# Mutating a nanobody against a DUF3240 protein

The target is a DUF3240 domain-containing protein from Pseudomonadota.

Target sequence: MNQSLLTLICPPSLERPISTWLLEHEKISGFTTKQAYGHGSKPDTLDLIEQVEGRKKQIVFQIHVTSEIAEVIINDLKKDFKGTDIHYWLVPVIAAGQLDQL

Starting nanobody, numbered sequentially along the chain: QVQLVETGGGLVQAGGSLRLSCAASGSTSSIRAMGWFRQAPGKEREFVATIAWVGDLIYYADSVKGRFTISRDNGKNMVYLQMHSLKPEDTAIYYCAAINNYNMKDIEAHVYWGQGTQVTVSS

Predicted complex (target, then binder):
């Protein structure tokens, strides 16, 4: 069974739409979010405070699923979030586990 | 099934204001966003404003930015469009619409539509 880490990057305004949408997918047992700053963003995507700081607030979603489920999620994102400012990438996971179930 | 009912349309002079309301009823748990489209005589229906049901994601058409404000009341299943500085070009039938995903500006993706309310702006 091939496992993957699907990472989504989005502006803060999309955090709640994406998180509620992910929780509605029964094949996704959970995900982690964190706040980040994107550097090197194009100036025309920045508000006034971001233009002064030279960085852009972002929300990062980390979704650990099988590679098959990751492809389903990506295709459903393309269908349900067309035209939105979401970037994604997929990274293979060599191993994963929970220590409290040993 | 979801039903959408618009209210608040009418006749107003240029520079005036109107507030449109849209009440959603029925099986509304699938709604992810609601908004407004409009259709002027002889023109295609066009996007005006939309708001996501969760969070603070809002989109406006460029032609109404700064003049129109969309808001929601989740407890009442209501969406409002406050229109200020109205122009004759804003004359149209305004339709409330709802969508089950976040393709919020895409007219073809909206699955529920109201019957529309007429807004007429006289010069």
């Amino acid at each position: 069974m091939n496992q993957s880490l699907l990472t989504l990057i989005c502006p803060p305004s999309l955090e709640r739409p994406i998180s509620t949408w992910l929780l509605e997918h029964e094949k996704i047992s959970g995900f982690t979010t964190k706040q980040a700053y994107g550097h090197g963003s194009k100036p025309d995507t920045l508000d006034l405070i971001e233009q002064v700081e030279g960085r852009k607030k972002q929300i990062v979603f980390q979704i650990h699923v099988t590679s098959e489920i990751a492809e389903v999620i990506i295709n459903d994102l393309k269908k349900d979030f067309k035209g939105t400012d979401i970037h994604y990438w997929l990274v293979p996971v060599i191993a994963a586990g929970q220590l409290d179930q040993l | 099934q979801v039903q959408l009912v618009e209210t608040g349309g009418g006749l107003v002079q240029a520079g005036g204001s109107l507030r449109l309301s849209c009440a959603a009823s029925g099986s509304t748990s699938s709604i992810r966003a609601m908004g407004w489209f409009r259709q002027a005589p002889g023109k295609e229906r066009e996007f005006v404003a939309t708001i996501a049901w969760v969070g603070d994601l809002i989109y406006y058409a460029d032609s109404v930015k700064g003049r129109f404000t969309i808001s929601r009341d989740n407890g009442k299943n209501m969406v409002y469009l406050q229109m200020h500085s109205l122009k004759p070009e804003d004359t149209a039938i305004y339709y409330c619409a709802a969508i089950n995903n976040y393709n919020m500006k895409d007219i073809e993706a909206h699955v529920y539509w109201g019957q529309g309310t007429q807004v007429t702006v006289s010069s």

All structures and outcomes here come from computational predictions of the binding interface, not from measurements.

## Arg32 to Tyr, Tyr59 to Arg

What happens when the nanobody takes Tyr at 32 in CDR1 and Arg at 59 in CDR2? The variant scores far below the parent sequence (the best design so far) and has no reliable docking position. Arg32 forms a salt bridge with the target's Glu24, which neutral tyrosine cannot replace, while Tyr59 only grazes the target's Thr84. The lost charge pair is a plausible cause, though either mutation could contribute.

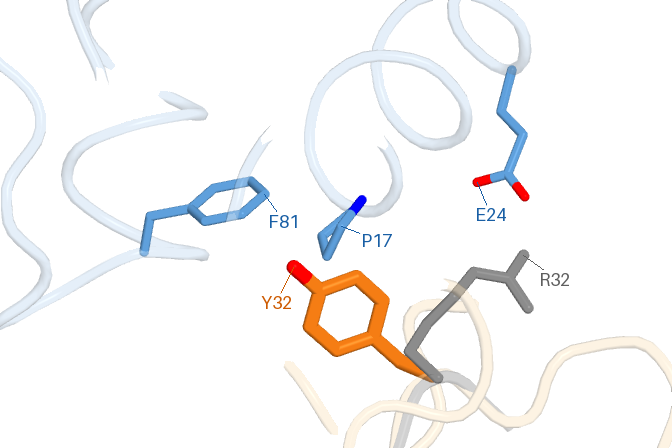
Arg32 to Tyr near the target's Glu24, overlaid on the parent's pose, with the old side chain gray, the new one orange and target residues blue. Throughout, dashed lines are the polar contacts of just the one model drawn; the text counts only contacts that most of the models share.

## Ser30 to Arg, Ala52 to Glu

How do charges at 30 in CDR1 and 52 in CDR2 fare? Predicted binding is much worse, and the placement becomes uncertain. Ser30 has no steady contact, and Ala52 just brushes the target's Pro17. A carboxylate may be unwelcome beside that nonpolar ring, but such sparse contacts explain little.

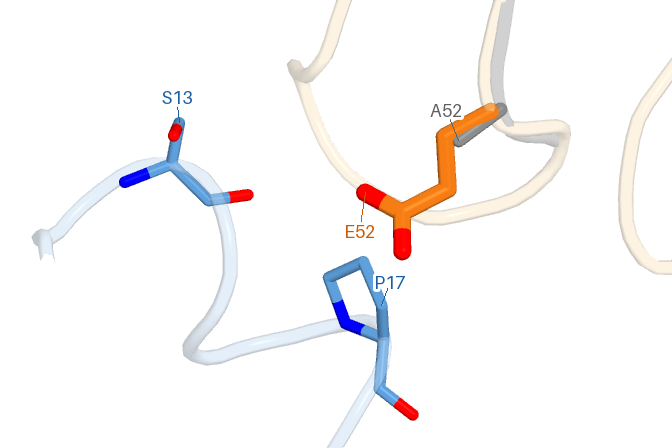
Ala52 to Glu, overlaid on the parent's pose, near the target's Ser13 and Pro17.

## Asp56 to Ser, Asn103 to Trp

What about Ser at 56 in CDR2 with Trp at 103 in CDR3? This pair scores far below the parent, without a dependable pose. Asp56 hardly reaches the target's Ser13. Asn103, however, hydrogen-bonds to the backbone of the target's Lys79, Phe81 and Lys82, where a helix gives way to a loop. Tryptophan is probably too bulky to reproduce that arrangement.

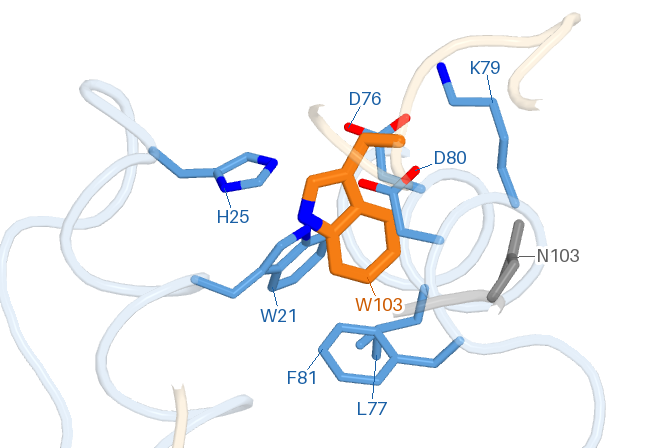
Asn103 to Trp, overlaid on the parent's pose, near the target's Lys79, Asp80 and Phe81.

## Arg32 to Asn, Tyr102 to Thr

Can smaller polar residues serve at the nanobody's positions 32 and 102? The variant is predicted to bind much worse and finds no convincing placement. Asparagine lacks the charge to pair with the target's Glu24. In CDR3, Tyr102 rests against the target's Pro17, Trp21 and Phe81, a nonpolar patch that threonine would cover poorly. Either loss could matter.

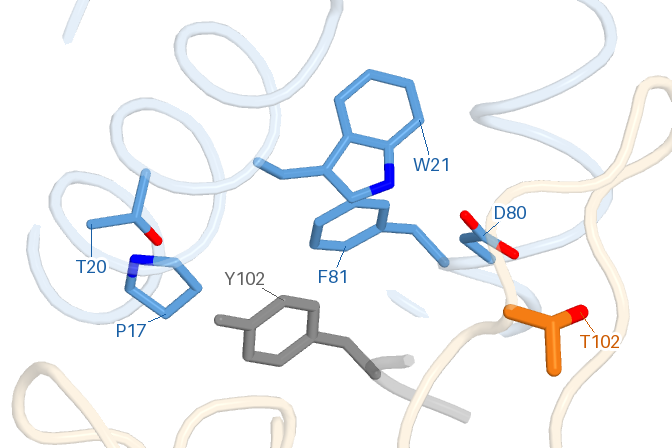
Tyr102 to Thr, overlaid on the parent's pose, near the target's Pro17, Trp21 and Phe81.

## Asn101 to Ser, Asn103 to Ile

What follows from replacing these two CDR3 asparagines? The score falls far below the parent's, and the docking is unresolved. Asn101 hydrogen-bonds to the target's Asp80, which the shorter serine may not reach. Isoleucine at 103 has no polar side-chain group to offer the target's backbone.

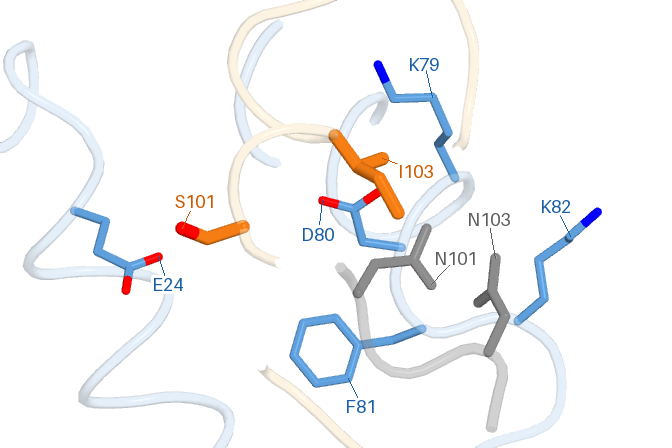
Asn101 to Ser and Asn103 to Ile, overlaid on the parent's pose, around the target's Asp80 and Lys82.

## His110 to Tyr

Does tyrosine at 110, late in CDR3, make a difference? It scores above the parent, and the variant becomes the new parent sequence. Neither residue touches the target steadily. Elsewhere, Asn101 loses its hydrogen bond to the target's Asp80, and Tyr102 loses contact with the target's Trp21. The contacts do not explain the gain, though an effect on loop shape is possible.

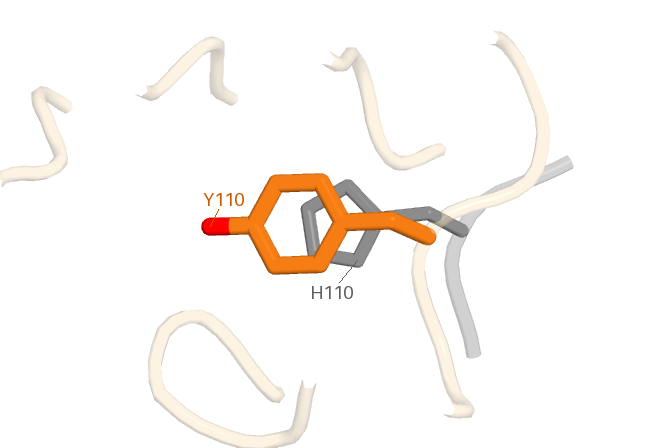
His110 to Tyr, with no target residue close enough to be drawn.

## Arg32 to Gln, Asn103 to Pro

How does the nanobody respond to Gln32 with Pro103? It is predicted to bind far worse, with no settled pose. Glutamine cannot form the salt bridge to the target's Glu24. Proline lacks both asparagine's side-chain amide and a backbone NH, so it may also disrupt position 103's main-chain hydrogen bond with the target's Asp80.

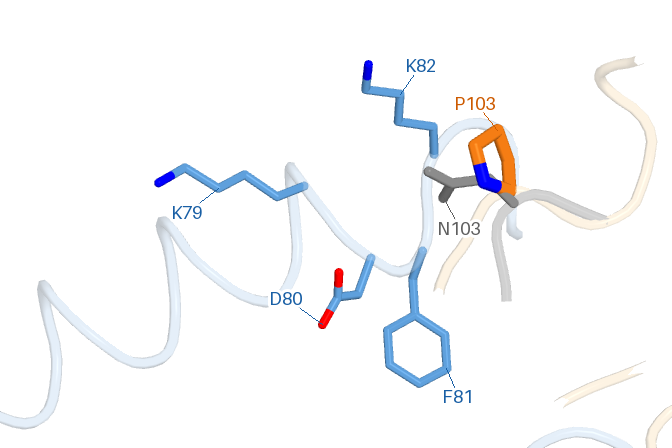
Asn103 to Pro, overlaid on the parent's pose, beside the target's Lys79 through Lys82.

## Val54 to Pro, Tyr102 to Asp

What do Pro54 in CDR2 and Asp102 in CDR3 bring? They score far below the parent, and the complex cannot be modelled with confidence. Val54 lies against the target's Arg16 and Pro17, and proline could reshape its loop. Aspartate would put a negative charge where Tyr102 meets the target's nonpolar Pro17 and Phe81, close to the acidic Asp80.

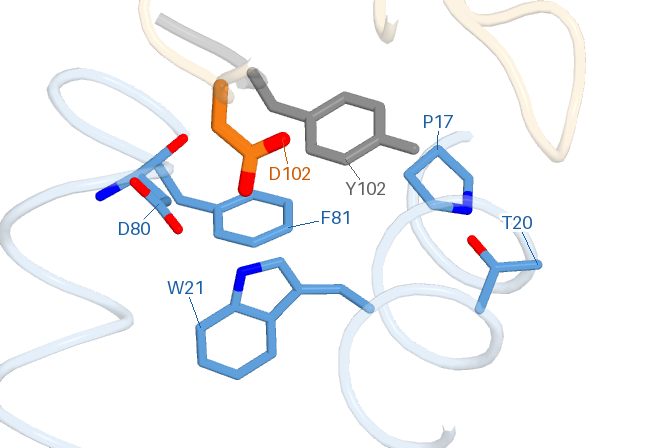
Tyr102 to Asp, overlaid on the parent's pose, near the target's Pro17, Asp80 and Phe81.

## Asn103 to Phe

What does phenylalanine at 103 do on its own? Predicted binding is far worse, and no trustworthy pose emerges. This variant isolates the position: exchanging a compact amide for a large nonpolar ring is enough for a steep drop. The target's backbone around Lys79 to Lys82 seems to need a hydrogen-bonding partner, and space may be tight.

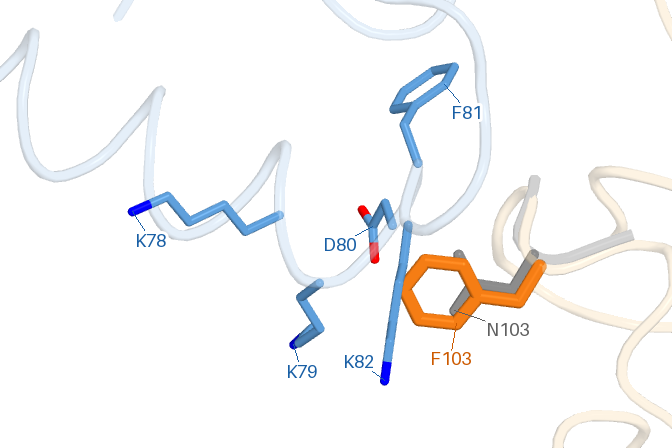
Asn103 to Phe beside the target's Lys79, Asp80, Phe81 and Lys82.

## Tyr102 to Phe, Asn103 to Ser

What if CDR3 carries Phe102 and Ser103? The variant scores above the parent, and both mutations carry forward. Phe102 keeps the contacts with the target's Pro17 and Phe81 and the main-chain bond to Asp80, so tyrosine's hydroxyl looks dispensable. Ser103 hydrogen-bonds to the target's backbone from Lys79 through Lys82, suggesting that a small hydroxyl suits this helix end.

Elsewhere, the nanobody's Leu57 regains contact with Pro17, its Asn101 bonds to Asp80 again, and its Asp106 gains a salt bridge with Lys82. Neither mutation can be credited alone.

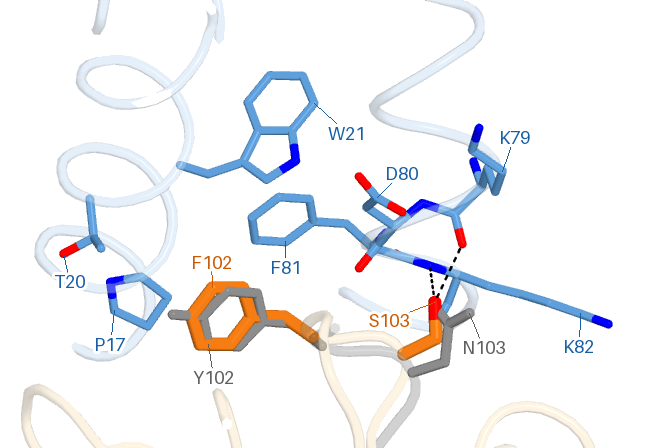
Tyr102 to Phe and Asn103 to Ser against the target's Pro17 and Lys79 through Lys82.

## Arg32 to Gly, Ser103 to Leu

Where does Gly32 with Leu103 leave the nanobody? It scores far below the parent, with its position on the target in doubt. Glycine removes the side chain that pairs with the target's Glu24, and leucine replaces the backbone-binding hydroxyl with a larger hydrocarbon. Both probably cost something.

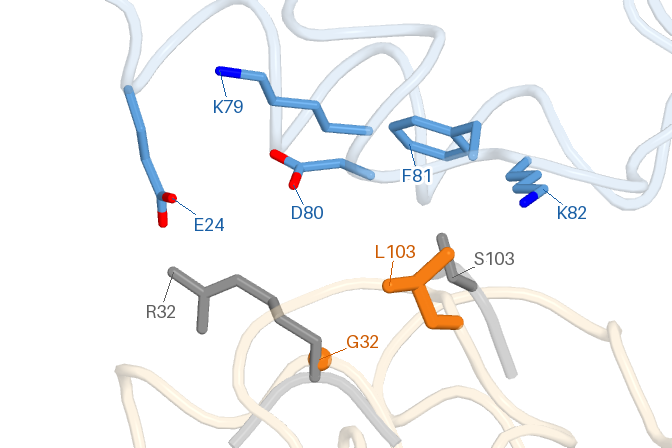
Arg32 to Gly and Ser103 to Leu, with the target's Glu24 and Lys79 through Lys82.

## Gly55 to Ser

How does serine fit at 55 in CDR2? The variant is predicted to bind much worse. Gly55 only skims the target's Arg16, whereas Ser55 meets Pro17, and the nanobody's Val54 gains a backbone hydrogen bond to Arg16. However, the nanobody's Leu57 comes off Pro17. Glycine may allow a loop shape that keeps this leucine in place.

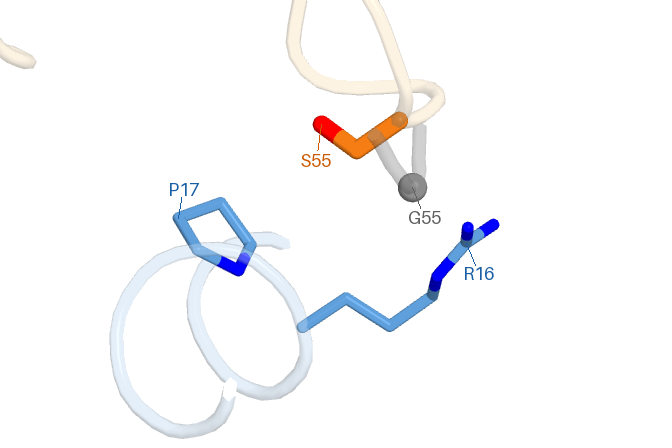
Gly55 to Ser near the target's Arg16 and Pro17.

## Arg32 to Lys, Trp53 to Leu

What comes of Lys32 in CDR1 with Leu53 in CDR2? Predicted binding is better, making this the new parent sequence. Lysine retains the positive charge and the salt bridge to the target's Glu24. Neither Trp53 nor Leu53 makes steady contact. The listed contacts therefore account for neither the gain nor which mutation supplies it.

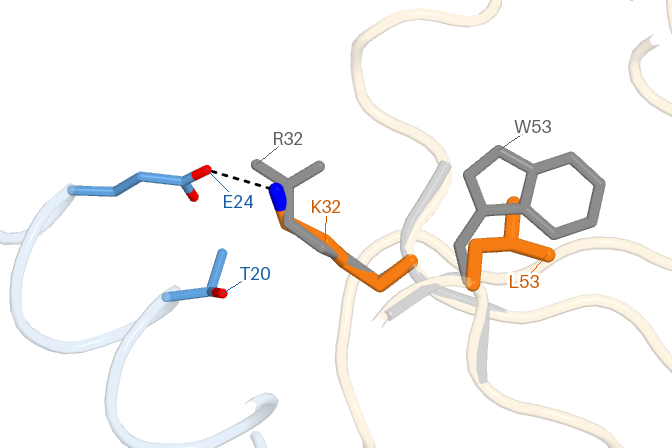
Arg32 to Lys and Trp53 to Leu, with the target's Thr20 and Glu24.

## Phe102 to Ile, Ser103 to Ala

Can CDR3 use Ile102 and Ala103? The pair scores far below the parent. Ile102 still touches the target's Pro17 and Phe81, and both positions keep their main-chain bonds with Asp80. Alanine, however, loses serine's side-chain hydrogen bonds to the backbone of Lys79, Asp80 and Lys82. Since alanine is small, this suggests that polarity matters as well as size, although losing the ring at 102 may also hurt.

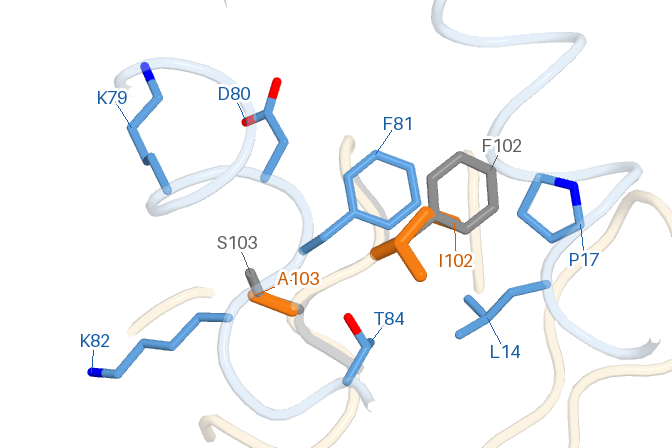
Phe102 to Ile and Ser103 to Ala near the target's Pro17 and Lys79 through Lys82.

## Gly55 to Tyr, Ser103 to Trp

What is the effect of aromatic rings at the nanobody's positions 55 and 103? The variant is predicted to bind far worse and has no credible docked arrangement. Tyrosine adds bulk near the target's Arg16, while tryptophan removes the hydroxyl that engages the target's backbone and probably crowds that site.

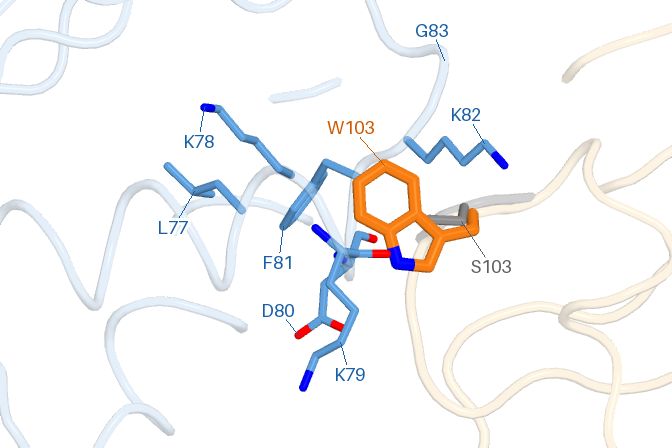
Ser103 to Trp, overlaid on the parent's pose, near the target's Lys79 through Lys82.

## Gly55 to Ser

How does Ser55 behave now that the parent has Lys32 and Leu53? Again it scores far below the parent. Serine reaches the target's Pro17, but the nanobody's Val54 and Leu57 both lose their hold on that ring. The new contact appears to be a poor trade for these nonpolar ones.

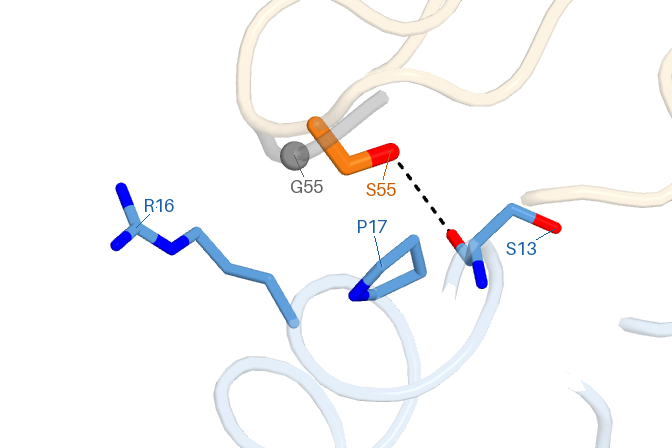
Gly55 to Ser near the target's Ser13, Arg16 and Pro17.

## Gly55 to Phe

And what about phenylalanine at 55? It is predicted to bind worse than the parent, though the drop is smaller than with serine. Where glycine barely meets the target's Arg16, the ring lies across Arg16, Pro17 and Thr20. The nanobody's Val54 and Leu57 again leave Pro17, and the broader contact may only partly compensate.

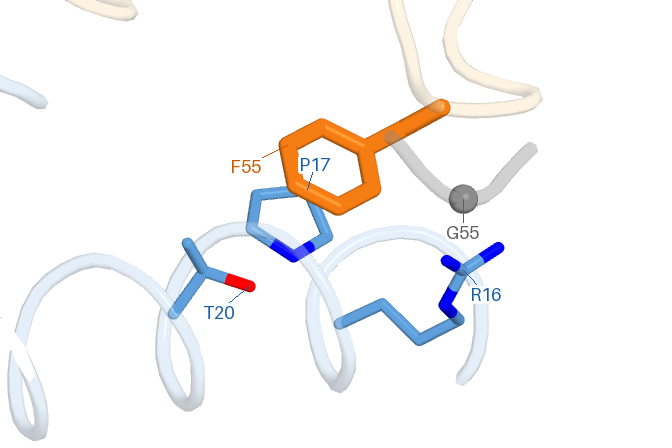
Gly55 to Phe against the target's Arg16, Pro17 and Thr20.

## The resulting nanobody

The best design carries Arg32 to Lys, Trp53 to Leu, Tyr102 to Phe, Asn103 to Ser and His110 to Tyr. It scores far above the starting nanobody, and its interface is predicted with confidence.

Final sequence: QVQLVETGGGLVQAGGSLRLSCAASGSTSSIKAMGWFRQAPGKEREFVATIALVGDLIYYADSVKGRFTISRDNGKNMVYLQMHSLKPEDTAIYYCAAINNFSMKDIEAYVYWGQGTQVTVSS

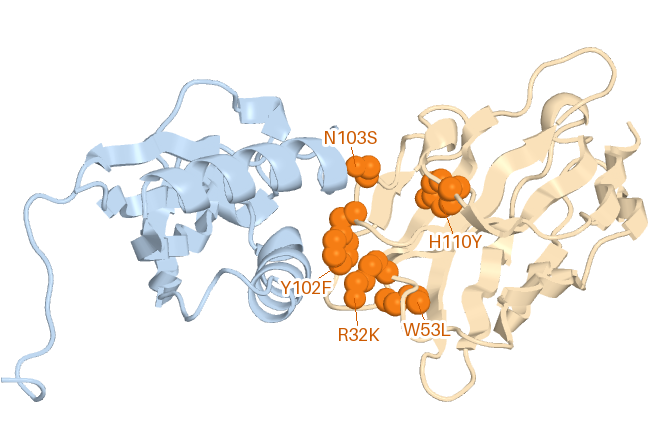
The final complex, with the target pale blue, the nanobody pale orange and the mutated side chains as orange spheres.

## What this target wants from a binder

The predictions favor a small hydrogen-bonding residue at the nanobody's position 103, Ser or Asn, facing the target's backbone around Lys79 to Lys82. Next door, they favor an aromatic ring at 102 against the target's Pro17 and Phe81. Both positions also make main-chain bonds with the target's Asp80, supported by the nanobody's Asn101, while its Asp106 pairs with the target's Lys82.

In CDR1, a positive residue at 32 complements the target's Glu24, although this position is only ever mutated alongside another. In CDR2, the predictions favor keeping Gly55, with nonpolar Val54 on the target's Pro17 and Leu57 on Ser13, Leu14 and Pro17.

They disfavor bulky or nonpolar residues at 103, losing the ring at 102 or the charge at 32, and side chains at 55 that gain contacts at their neighbors' expense.